A phenylalanine exposed on a helix marks this site on an XRE family transcriptional regulator from Alphaproteobacteria, offering an aromatic surface amid many charged side chains. The binder is an antibody Fv. All structures and binding effects here come from computation and would have to be checked by experiment.

Target sequence: MTEIERFRETVEKFIASKGMTPTQFGREYAADPLFVFQLRDGREPRTPTRQRILEAIAAPKPEKEQAA

Starting design: VH: EVQLVESGGGLVQPGGSLRLSCAASGFTVSDFAMNWVRQAPGKGLEWVGEILNKDNPSYTHYAESVKGRFTISRDDSKNSLYLQMNSLKTEDTAVYYCARETLEPSSSGYYYYGMDPWGQGTTVTVSS VL: DIVMTQTPLSLSVTPGQPASISCKSSQSLGISYGGGLINWVLQKPGQSPQRLIYEGSKRFSGVPDRFSGSGSGTDFTLKISRVEAEDVGVYYCMQDLLFRTFGQGTKLEIK

This is the structural model for those sequences.
Amino acid sequence: MTEIERFRETVEKFIASKGMTPTQFGREYAADPLFVFQLRDGREPRTPTRQRILEAIAAPKPEKEQAA
Amino acid sequence: EVQLVESGGGLVQPGGSLRLSCAASGFTVSDFAMNWVRQAPGKGLEWVGEILNKDNPSYTHYAESVKGRFTISRDDSKNSLYLQMNSLKTEDTAVYYCARETLEPSSSGYYYYGMDPWGQGTTVTVSS
Amino acid sequence: DIVMTQTPLSLSVTPGQPASISCKSSQSLGISYGGGLINWVLQKPGQSPQRLIYEGSKRFSGVPDRFSGSGSGTDFTLKISRVEAEDVGVYYCMQDLLFRTFGQGTKLEIK
């Protein structure tokens, strides 16, 4: 299993375990609503991007309110 | 068994405020992304906003038509979703639905989402 | 904002005949492996909306196979191969690339 395939599996498992849509993940974690779909199509994000996302996935996030 | 029931609709004057409730049963509301969708009399569906689940910082997003006036929140102790509507306008007159983003497995091994279930709706009338 | 434009806005069909509904987006909704970030939703008379199609062409569980979706880029189509009485209602396309926007709806009636 390649490093990119392992990264995709990590993202997919995170999405499924956290009950978010692929578009919601891409928007909130990658600033790109198409990110997960690109991973599924075999696109390879650069190493700094993968590292940032892996760190964000591993970090607990406190609940916060947003103003309308 | 899984249900959403909206309440709190009514008649309100322009400029007024109203808070809608969406009570969930059969699932824990904070585990899912939730949506509000409205339908003006004789018109089509209009997405109002979303709130992400508790594991994805309580991000809320709103349609431009309601941004700054409406606020989505949830109360885990009551297993409920809320829509606070301020500075109401006549064009806010609608039936308001809450809907859950539901994760579904597929034969491809990927998951997909759709809005299911939807509540029965609660009617808001903004009229002088 | 992404605008979704449906045609026709009203459709009257003899039972057993096909129906076709078009939806055009103001921006591309296409995804690289095919289809697009578009859903189809049905609201039957007096009922809350229900889901039909995701990613432009994939049916949700329990949706009859007479419903099919196709298209890419900005142009998408929902087809019903043989319309039945229970298919009456208003059909909406909805994009989910940039939050959510519905089309105006297409009312399907039996004549």

Binder residues are labelled VH or VL and numbered sequentially along each chain, with no antibody numbering scheme; unlabelled residues are the target's. Each step is compared with the working design, the best so far.

Q: VH Tyr59 lies against target Glu28 and Lys64, VL Tyr33 against Phe37 and Asp41, and VL Phe99 against Arg27. Does VH p.Tyr59Thr + VL p.Tyr33Asn + VL p.Phe99Leu weaken or strengthen the binder's grip?

A: Neither; the predicted grip is essentially unchanged, and the start remains the working design. The smaller side chains only graze Glu28, Asp41 and Arg27, respectively. The contacts do not explain why losing this packing costs so little.

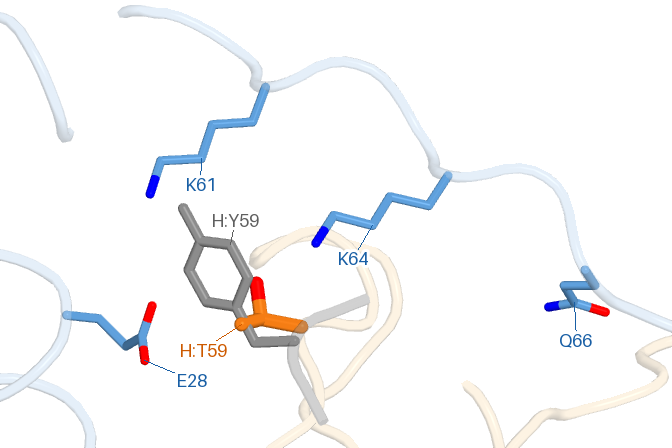
VH p.Tyr59Thr near Glu28 and Lys64, with the old side chain gray, the new one orange and target residues blue. Throughout, dashed lines are the polar contacts of just the one model drawn; the description keeps to bonds found in a majority of the models.

Q: VH Glu50 forms a salt bridge with Arg27, and VH Tyr110 rests against Glu12 and Arg40. Is binding gained or reduced with VH p.Glu50Tyr + VH p.Tyr110Gln?

A: Reduced, in the prediction, and the binder cannot be placed reliably. Losing the charge pair, the aromatic surface or both may be responsible.

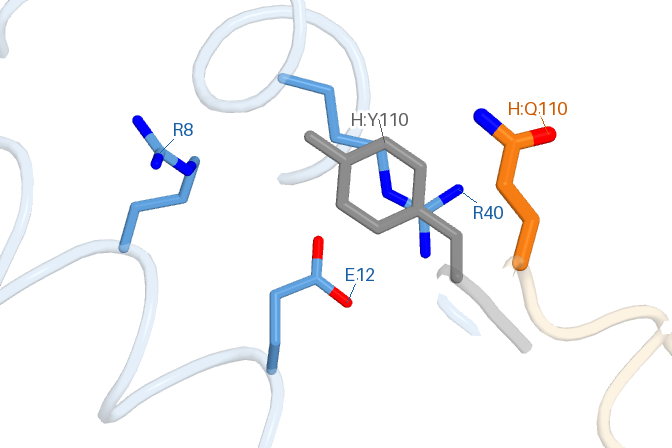
VH p.Tyr110Gln, overlaid on the earlier pose near Arg8, Glu12 and Arg40.

Q: VH Tyr111 covers Ala16. Does VH p.Tyr111Asp make a better or a worse binder?

A: A worse binder is predicted, with an uncertain pose. Alanine's methyl group probably suits an aromatic neighbour better than a carboxylate, which is costly to remove from water.

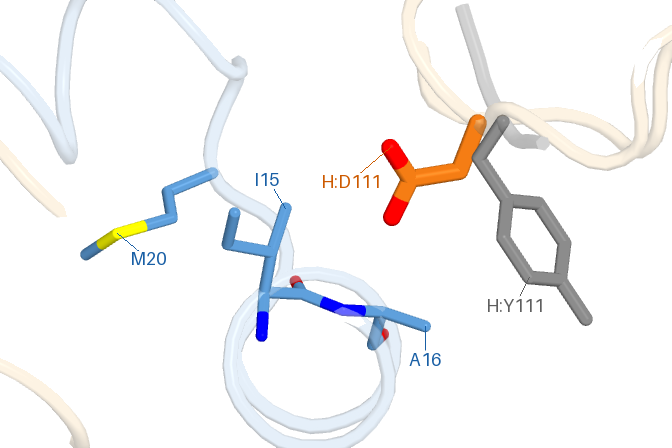
VH p.Tyr111Asp with Ile15, Ala16 and Met20.

Q: VH Glu50 pairs with Arg27, VH Tyr110 meets Glu12 and Arg40, and VL Asp96 grazes Thr23. Could VH p.Glu50Ala + VH p.Tyr110Trp + VL p.Asp96Glu cost the binder some grip?

A: Yes, the modelled grip loosens, and no dependable pose emerges. Alanine cannot keep the salt bridge, although the two larger side chains might also fit poorly.

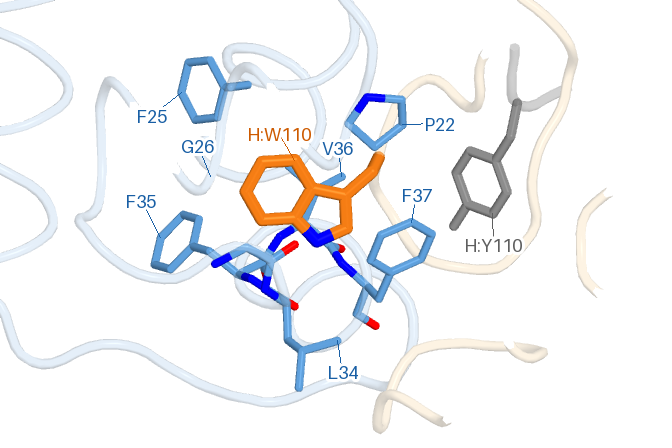
VH p.Tyr110Trp, overlaid on the earlier pose with Pro22, Leu34 and Phe37.

Q: VL Ser32 hydrogen-bonds to Asp41, VL Tyr33 touches Asp41 and Phe37, and VL Leu37 also meets Phe37. Does VL p.Ser32Arg + VL p.Tyr33Val + VL p.Leu37Thr weaken or strengthen the grip?

A: It weakens the computed grip and leaves the new contacts uncertain. Together these substitutions probably thin the nonpolar cover over Phe37 and disturb the neighbouring hydrogen bond.

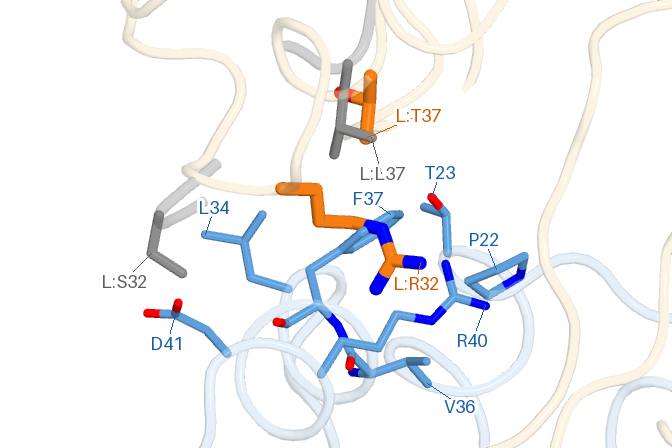
VL p.Ser32Arg + VL p.Leu37Thr, overlaid on the earlier pose near Leu34, Phe37 and Asp41.

Q: VH Asn53 hydrogen-bonds to the backbone of Lys18, while VL Leu37 leans on target Phe37. Is binding gained or reduced with VH p.Asn53Gln + VL p.Leu37Ser?

A: Predicted binding is reduced, with no settled pose. Glutamine may carry its amide too far for the backbone bond, and serine offers an aromatic ring little surface.

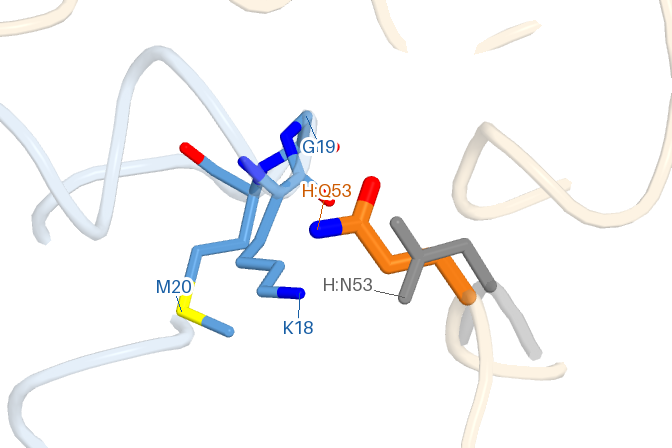
VH p.Asn53Gln, overlaid on the earlier pose near Lys18, Gly19 and Met20.

Q: VH Lys54, in CDR-H2, has no consistent target contact. Does VH p.Lys54Thr turn this into a better or a worse binder?

A: A far better binder, by prediction, and it becomes the working design. Threonine only brushes Met20 and Tyr29, but VH Ala33 gains a backbone-to-backbone hydrogen bond with Gly19, and VH Asn53 settles against Lys18. VH Asp55 and VH Pro57 lose packing with Lys18 and Lys61, respectively. Removing a long, positive side chain may let the loop seat better on this lysine-bearing surface.

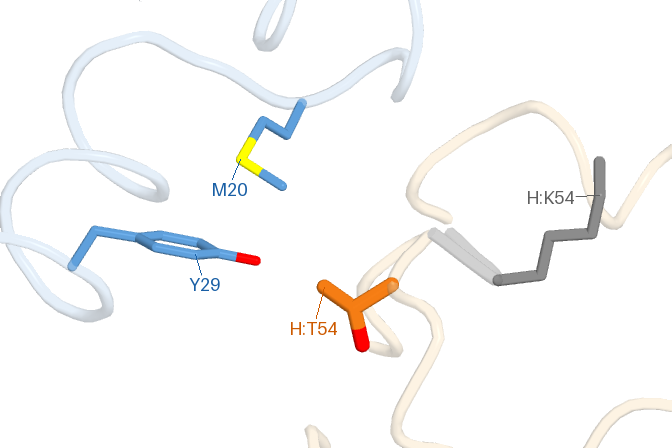
VH p.Lys54Thr near Met20 and Tyr29, with the old binder overlaid on the new pose.

Q: VL Phe99 lies against Arg27. Could VL p.Phe99Leu alone cost some grip?

A: Yes, the predicted grip loosens. Leucine scarcely reaches Arg27, suggesting that a flat ring supports the arginine better. The same substitution is tolerated in the first step's combination, so its cost seems to depend on context.

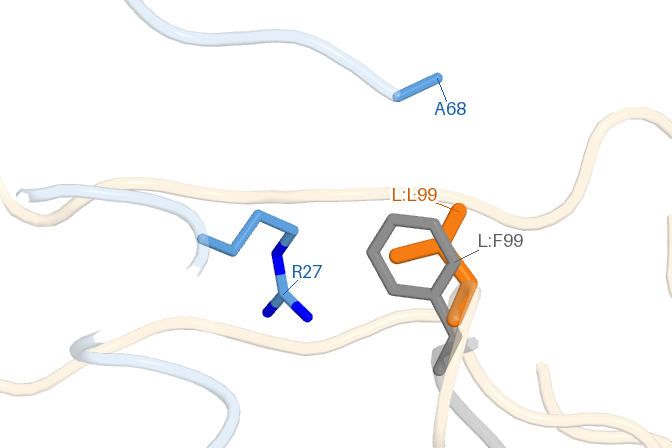
VL p.Phe99Leu beside Arg27.

Q: VH Thr54 lightly touches Met20 and Tyr29, and VL Arg100 grazes Thr21. Does VH p.Thr54Lys + VL p.Arg100Pro weaken or strengthen the grip?

A: It greatly weakens the modelled grip, leaving no trustworthy pose. Restoring lysine undoes the earlier gain and could be explanation enough, though proline may also distort CDR-L3.

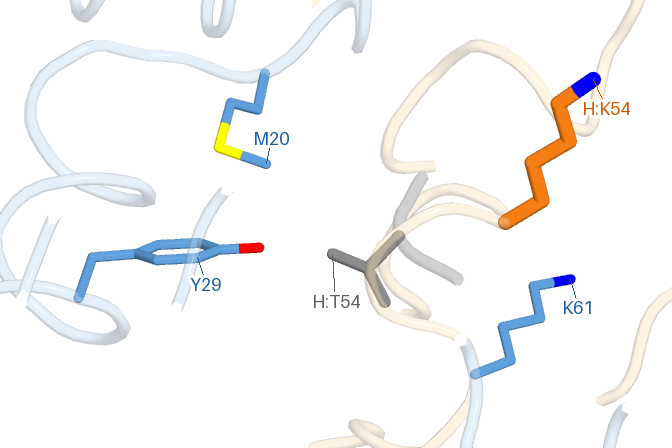
VH p.Thr54Lys, overlaid on the earlier pose near Met20, Tyr29 and Lys61.

Q: VH Tyr110 contacts Glu12 and Arg40, VL Ile31 contacts Phe37, and VL Tyr33 spans Phe37 and Asp41. Is binding gained or reduced with VH p.Tyr110Asp + VL p.Ile31Val + VL p.Tyr33Arg?

A: Sharply reduced, as computed, and the pose is unresolved. Aspartate may be repelled by Glu12, while the VL substitutions probably strip packing from Phe37.

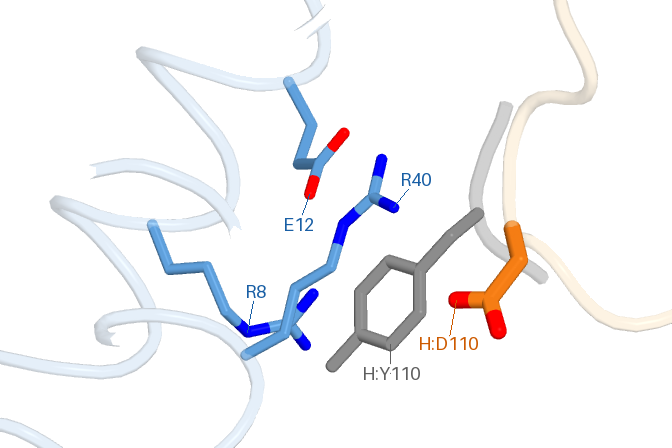
VH p.Tyr110Asp with Arg8, Glu12 and Arg40.

Q: VH Asn53 bonds to and rests against Lys18, VL Leu97 meets Pro33 and Leu34, and VL Phe99 meets Arg27. Does VH p.Asn53Leu + VL p.Leu97Tyr + VL p.Phe99Met give a better or a worse binder?

A: A far worse binder is expected, with no reliable placement. Leucine's side chain cannot hydrogen-bond, tyrosine may crowd the nonpolar patch, and methionine lacks a ring. Their shares of the loss cannot be separated.

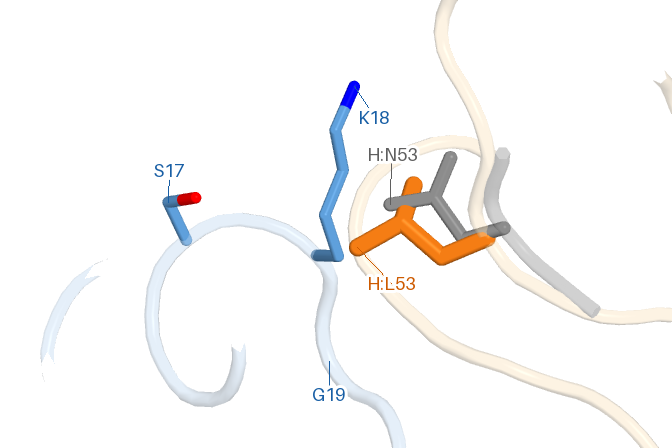
VH p.Asn53Leu, overlaid on the earlier pose near Ser17, Lys18 and Gly19.

Q: VH Asn56 skims Lys61 and Pro62, and VL Gly30 just reaches Leu34. Could VH p.Asn56Lys + VL p.Gly30Gln cost the binder some grip?

A: No, the predicted grip tightens, and both substitutions enter the working design. The new lysine lies along Glu28 and Tyr29, while the glutamine only skims Leu34. VH Thr54 gains a hydrogen bond to Tyr29, although VH Asp55 loses a salt bridge with Lys18 and VH Pro57 leaves Glu63. Positive charge near Glu28 plausibly helps, but neither substitution is tested alone.

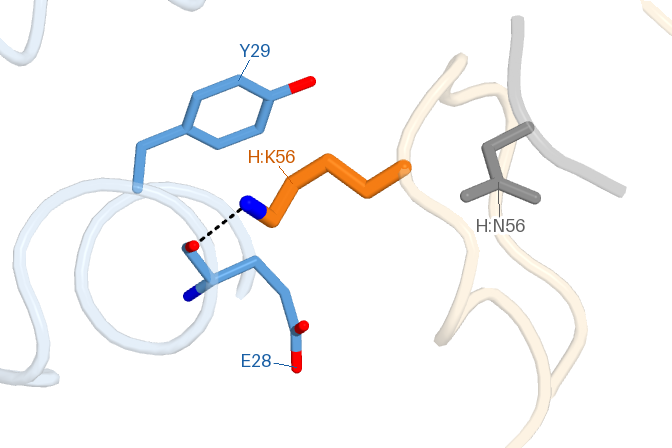
VH p.Asn56Lys near Glu28 and Tyr29, with the old binder overlaid on the new pose.

Q: VH Tyr59 now makes no lasting target contact. Does VH p.Tyr59Thr weaken or strengthen the grip?

A: Neither; the computed grip is about the same, and the working design keeps tyrosine. Threonine brushes Glu28, and nearby contacts lapse, including the bond from VH Thr54 to Tyr29. The ring appears dispensable here.

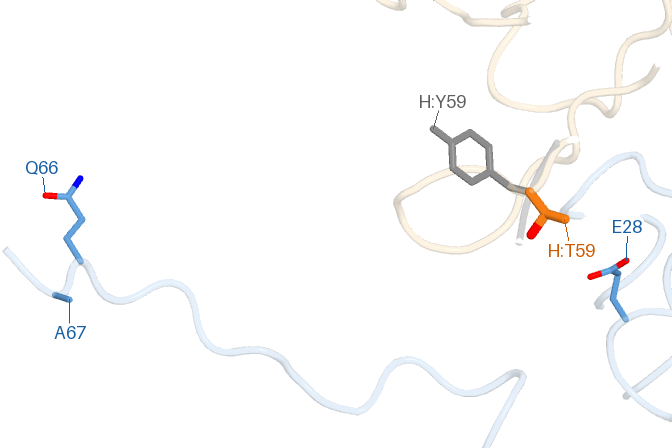
VH p.Tyr59Thr with Glu28, Gln66 and Ala67.

Q: VH Glu50 bonds to Gln24 and pairs with Arg27, VH Tyr59 has no regular partner, and VH Tyr110 lies against Arg8, Glu12 and Arg40. Is binding gained or reduced with VH p.Glu50Gln + VH p.Tyr59Asn + VH p.Tyr110Asp?

A: Greatly reduced, in the model, with the pose in doubt. Since VH Tyr59 has tolerated replacement, the neutralized salt bridge and the aspartate near Glu12 are the likelier causes.

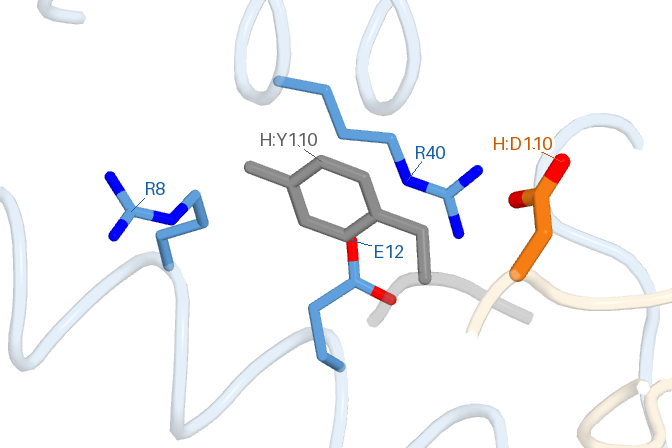
VH p.Tyr110Asp, overlaid on the earlier pose near Arg8, Glu12 and Arg40.

Q: VH Lys56 runs alongside Glu28 and Tyr29. Does VH p.Lys56Asp make a better or a worse binder?

A: A far worse binder is predicted. Aspartate finds no stable contact, and the binder shifts on the target. Repulsion from Glu28 is a reasonable explanation.

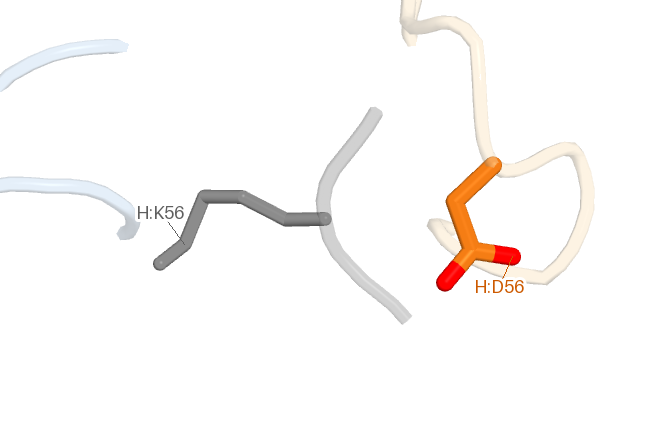
VH p.Lys56Asp, with the old binder overlaid on the new pose and no target residue close enough to draw.

Q: VH Thr54 hydrogen-bonds to Tyr29, VH Ser58 grazes Glu28, and VH Glu101 rests on Thr21. Could VH p.Thr54Met + VH p.Ser58Lys + VH p.Glu101His cost some grip?

A: Yes, the modelled grip loosens greatly. Methionine lies against Tyr29 without the hydrogen bond, the new lysine finds no steady partner, and histidine still meets Thr21. VH Lys56 loses Glu28 and Tyr29, while VH Tyr59 and VH Tyr113 gain packing. Extra bulk may unsettle CDR-H2, though the histidine could also contribute.

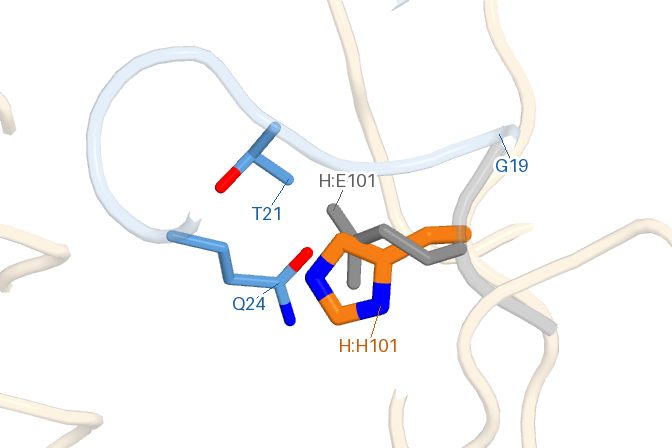
VH p.Glu101His with Gly19, Thr21 and Gln24.

Q: VH Leu52 touches Gln24 and Glu28, VH Lys56 touches Glu28 and Tyr29, and VL Ile31 touches Phe37. Does VH p.Leu52Ile + VH p.Lys56Ser + VL p.Ile31Leu weaken or strengthen the grip?

A: It strengthens the predicted grip, and all three join the working design. Isoleucine and leucine keep their predecessors' partners, while serine only brushes Pro60 and Lys61. VH Thr54 trades its hydrogen bond for packing against Tyr29 and Lys61, and VH Asp55 leaves Lys61 to regain its salt bridge with Lys18. The gain may come from the loop's overall fit, which evidently does not require VH Lys56.

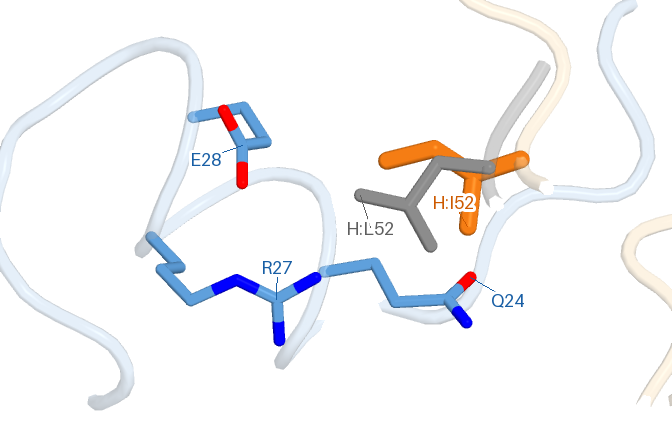
VH p.Leu52Ile with Gln24, Arg27 and Glu28.

Q: VH Asn53 rests against Lys18 and hydrogen-bonds to its backbone. Is binding gained or reduced with VH p.Asn53Arg?

A: Reduced, by prediction. Arginine still touches Lys18 but loses the backbone bond and brings like charges together, both probably unfavorable. VH Thr54 also loses its packing with Tyr29, and VH Pro57 and VH Tyr59 lose contacts with Pro62.

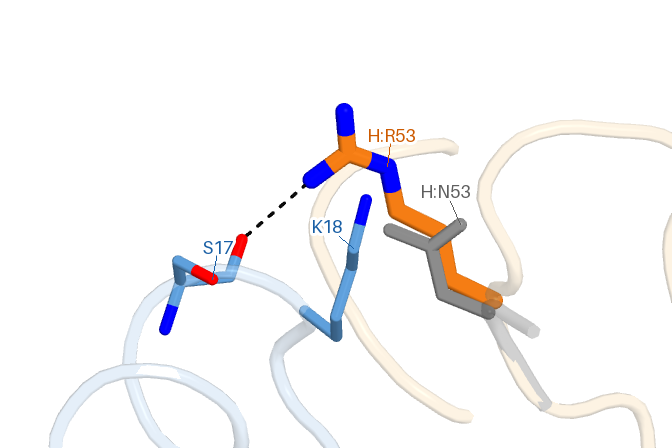
VH p.Asn53Arg beside Ser17 and Lys18.

The best design overall differs from the start by VH p.Leu52Ile + VH p.Lys54Thr + VH p.Asn56Ser + VL p.Gly30Gln + VL p.Ile31Leu. It is predicted to bind far better than the start, with a confidently modelled interface.

Final design: VH: EVQLVESGGGLVQPGGSLRLSCAASGFTVSDFAMNWVRQAPGKGLEWVGEIINTDSPSYTHYAESVKGRFTISRDDSKNSLYLQMNSLKTEDTAVYYCARETLEPSSSGYYYYGMDPWGQGTTVTVSS VL: DIVMTQTPLSLSVTPGQPASISCKSSQSLQLSYGGGLINWVLQKPGQSPQRLIYEGSKRFSGVPDRFSGSGSGTDFTLKISRVEAEDVGVYYCMQDLLFRTFGQGTKLEIK

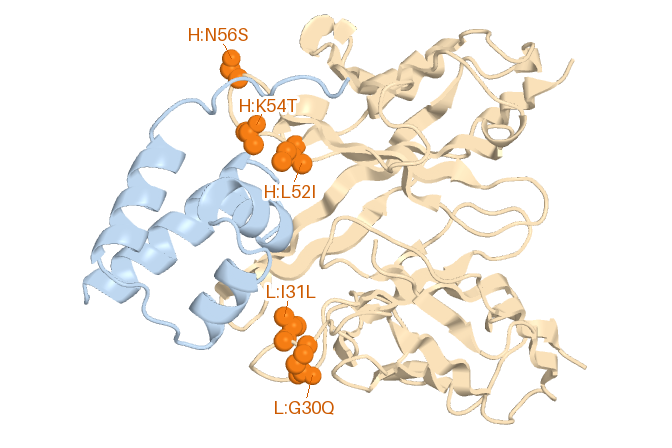
The final complex, with the target pale blue, the binder pale orange and side chains that differ from the start as orange spheres.

Against this target, the predictions favor compact side chains in the middle of CDR-H2. VH Thr54 near Tyr29 and VH Asn53 at the Lys18 backbone each have support from a single substitution, while VH position 56 accepts serine or lysine. Single substitutions also favor aromatic rings at VH Tyr111, over Ala16, and at VL Phe99, against Arg27.

Combined substitutions argue, less directly, for keeping acidic VH Glu50 opposite Arg27 and VH Tyr110 across Arg8, Glu12 and Arg40. They likewise favor nonpolar cover for Phe37, Leu34 and Pro33, supplied by VL Leu31, VL Tyr33, VL Leu37 and VL Leu97, with VL Ser32 bonding to Asp41 alongside.

The predictions disfavor long, positive side chains at VH positions 53 and 54, aspartate at VH positions 56 and 111, and probably aspartate at VH position 110.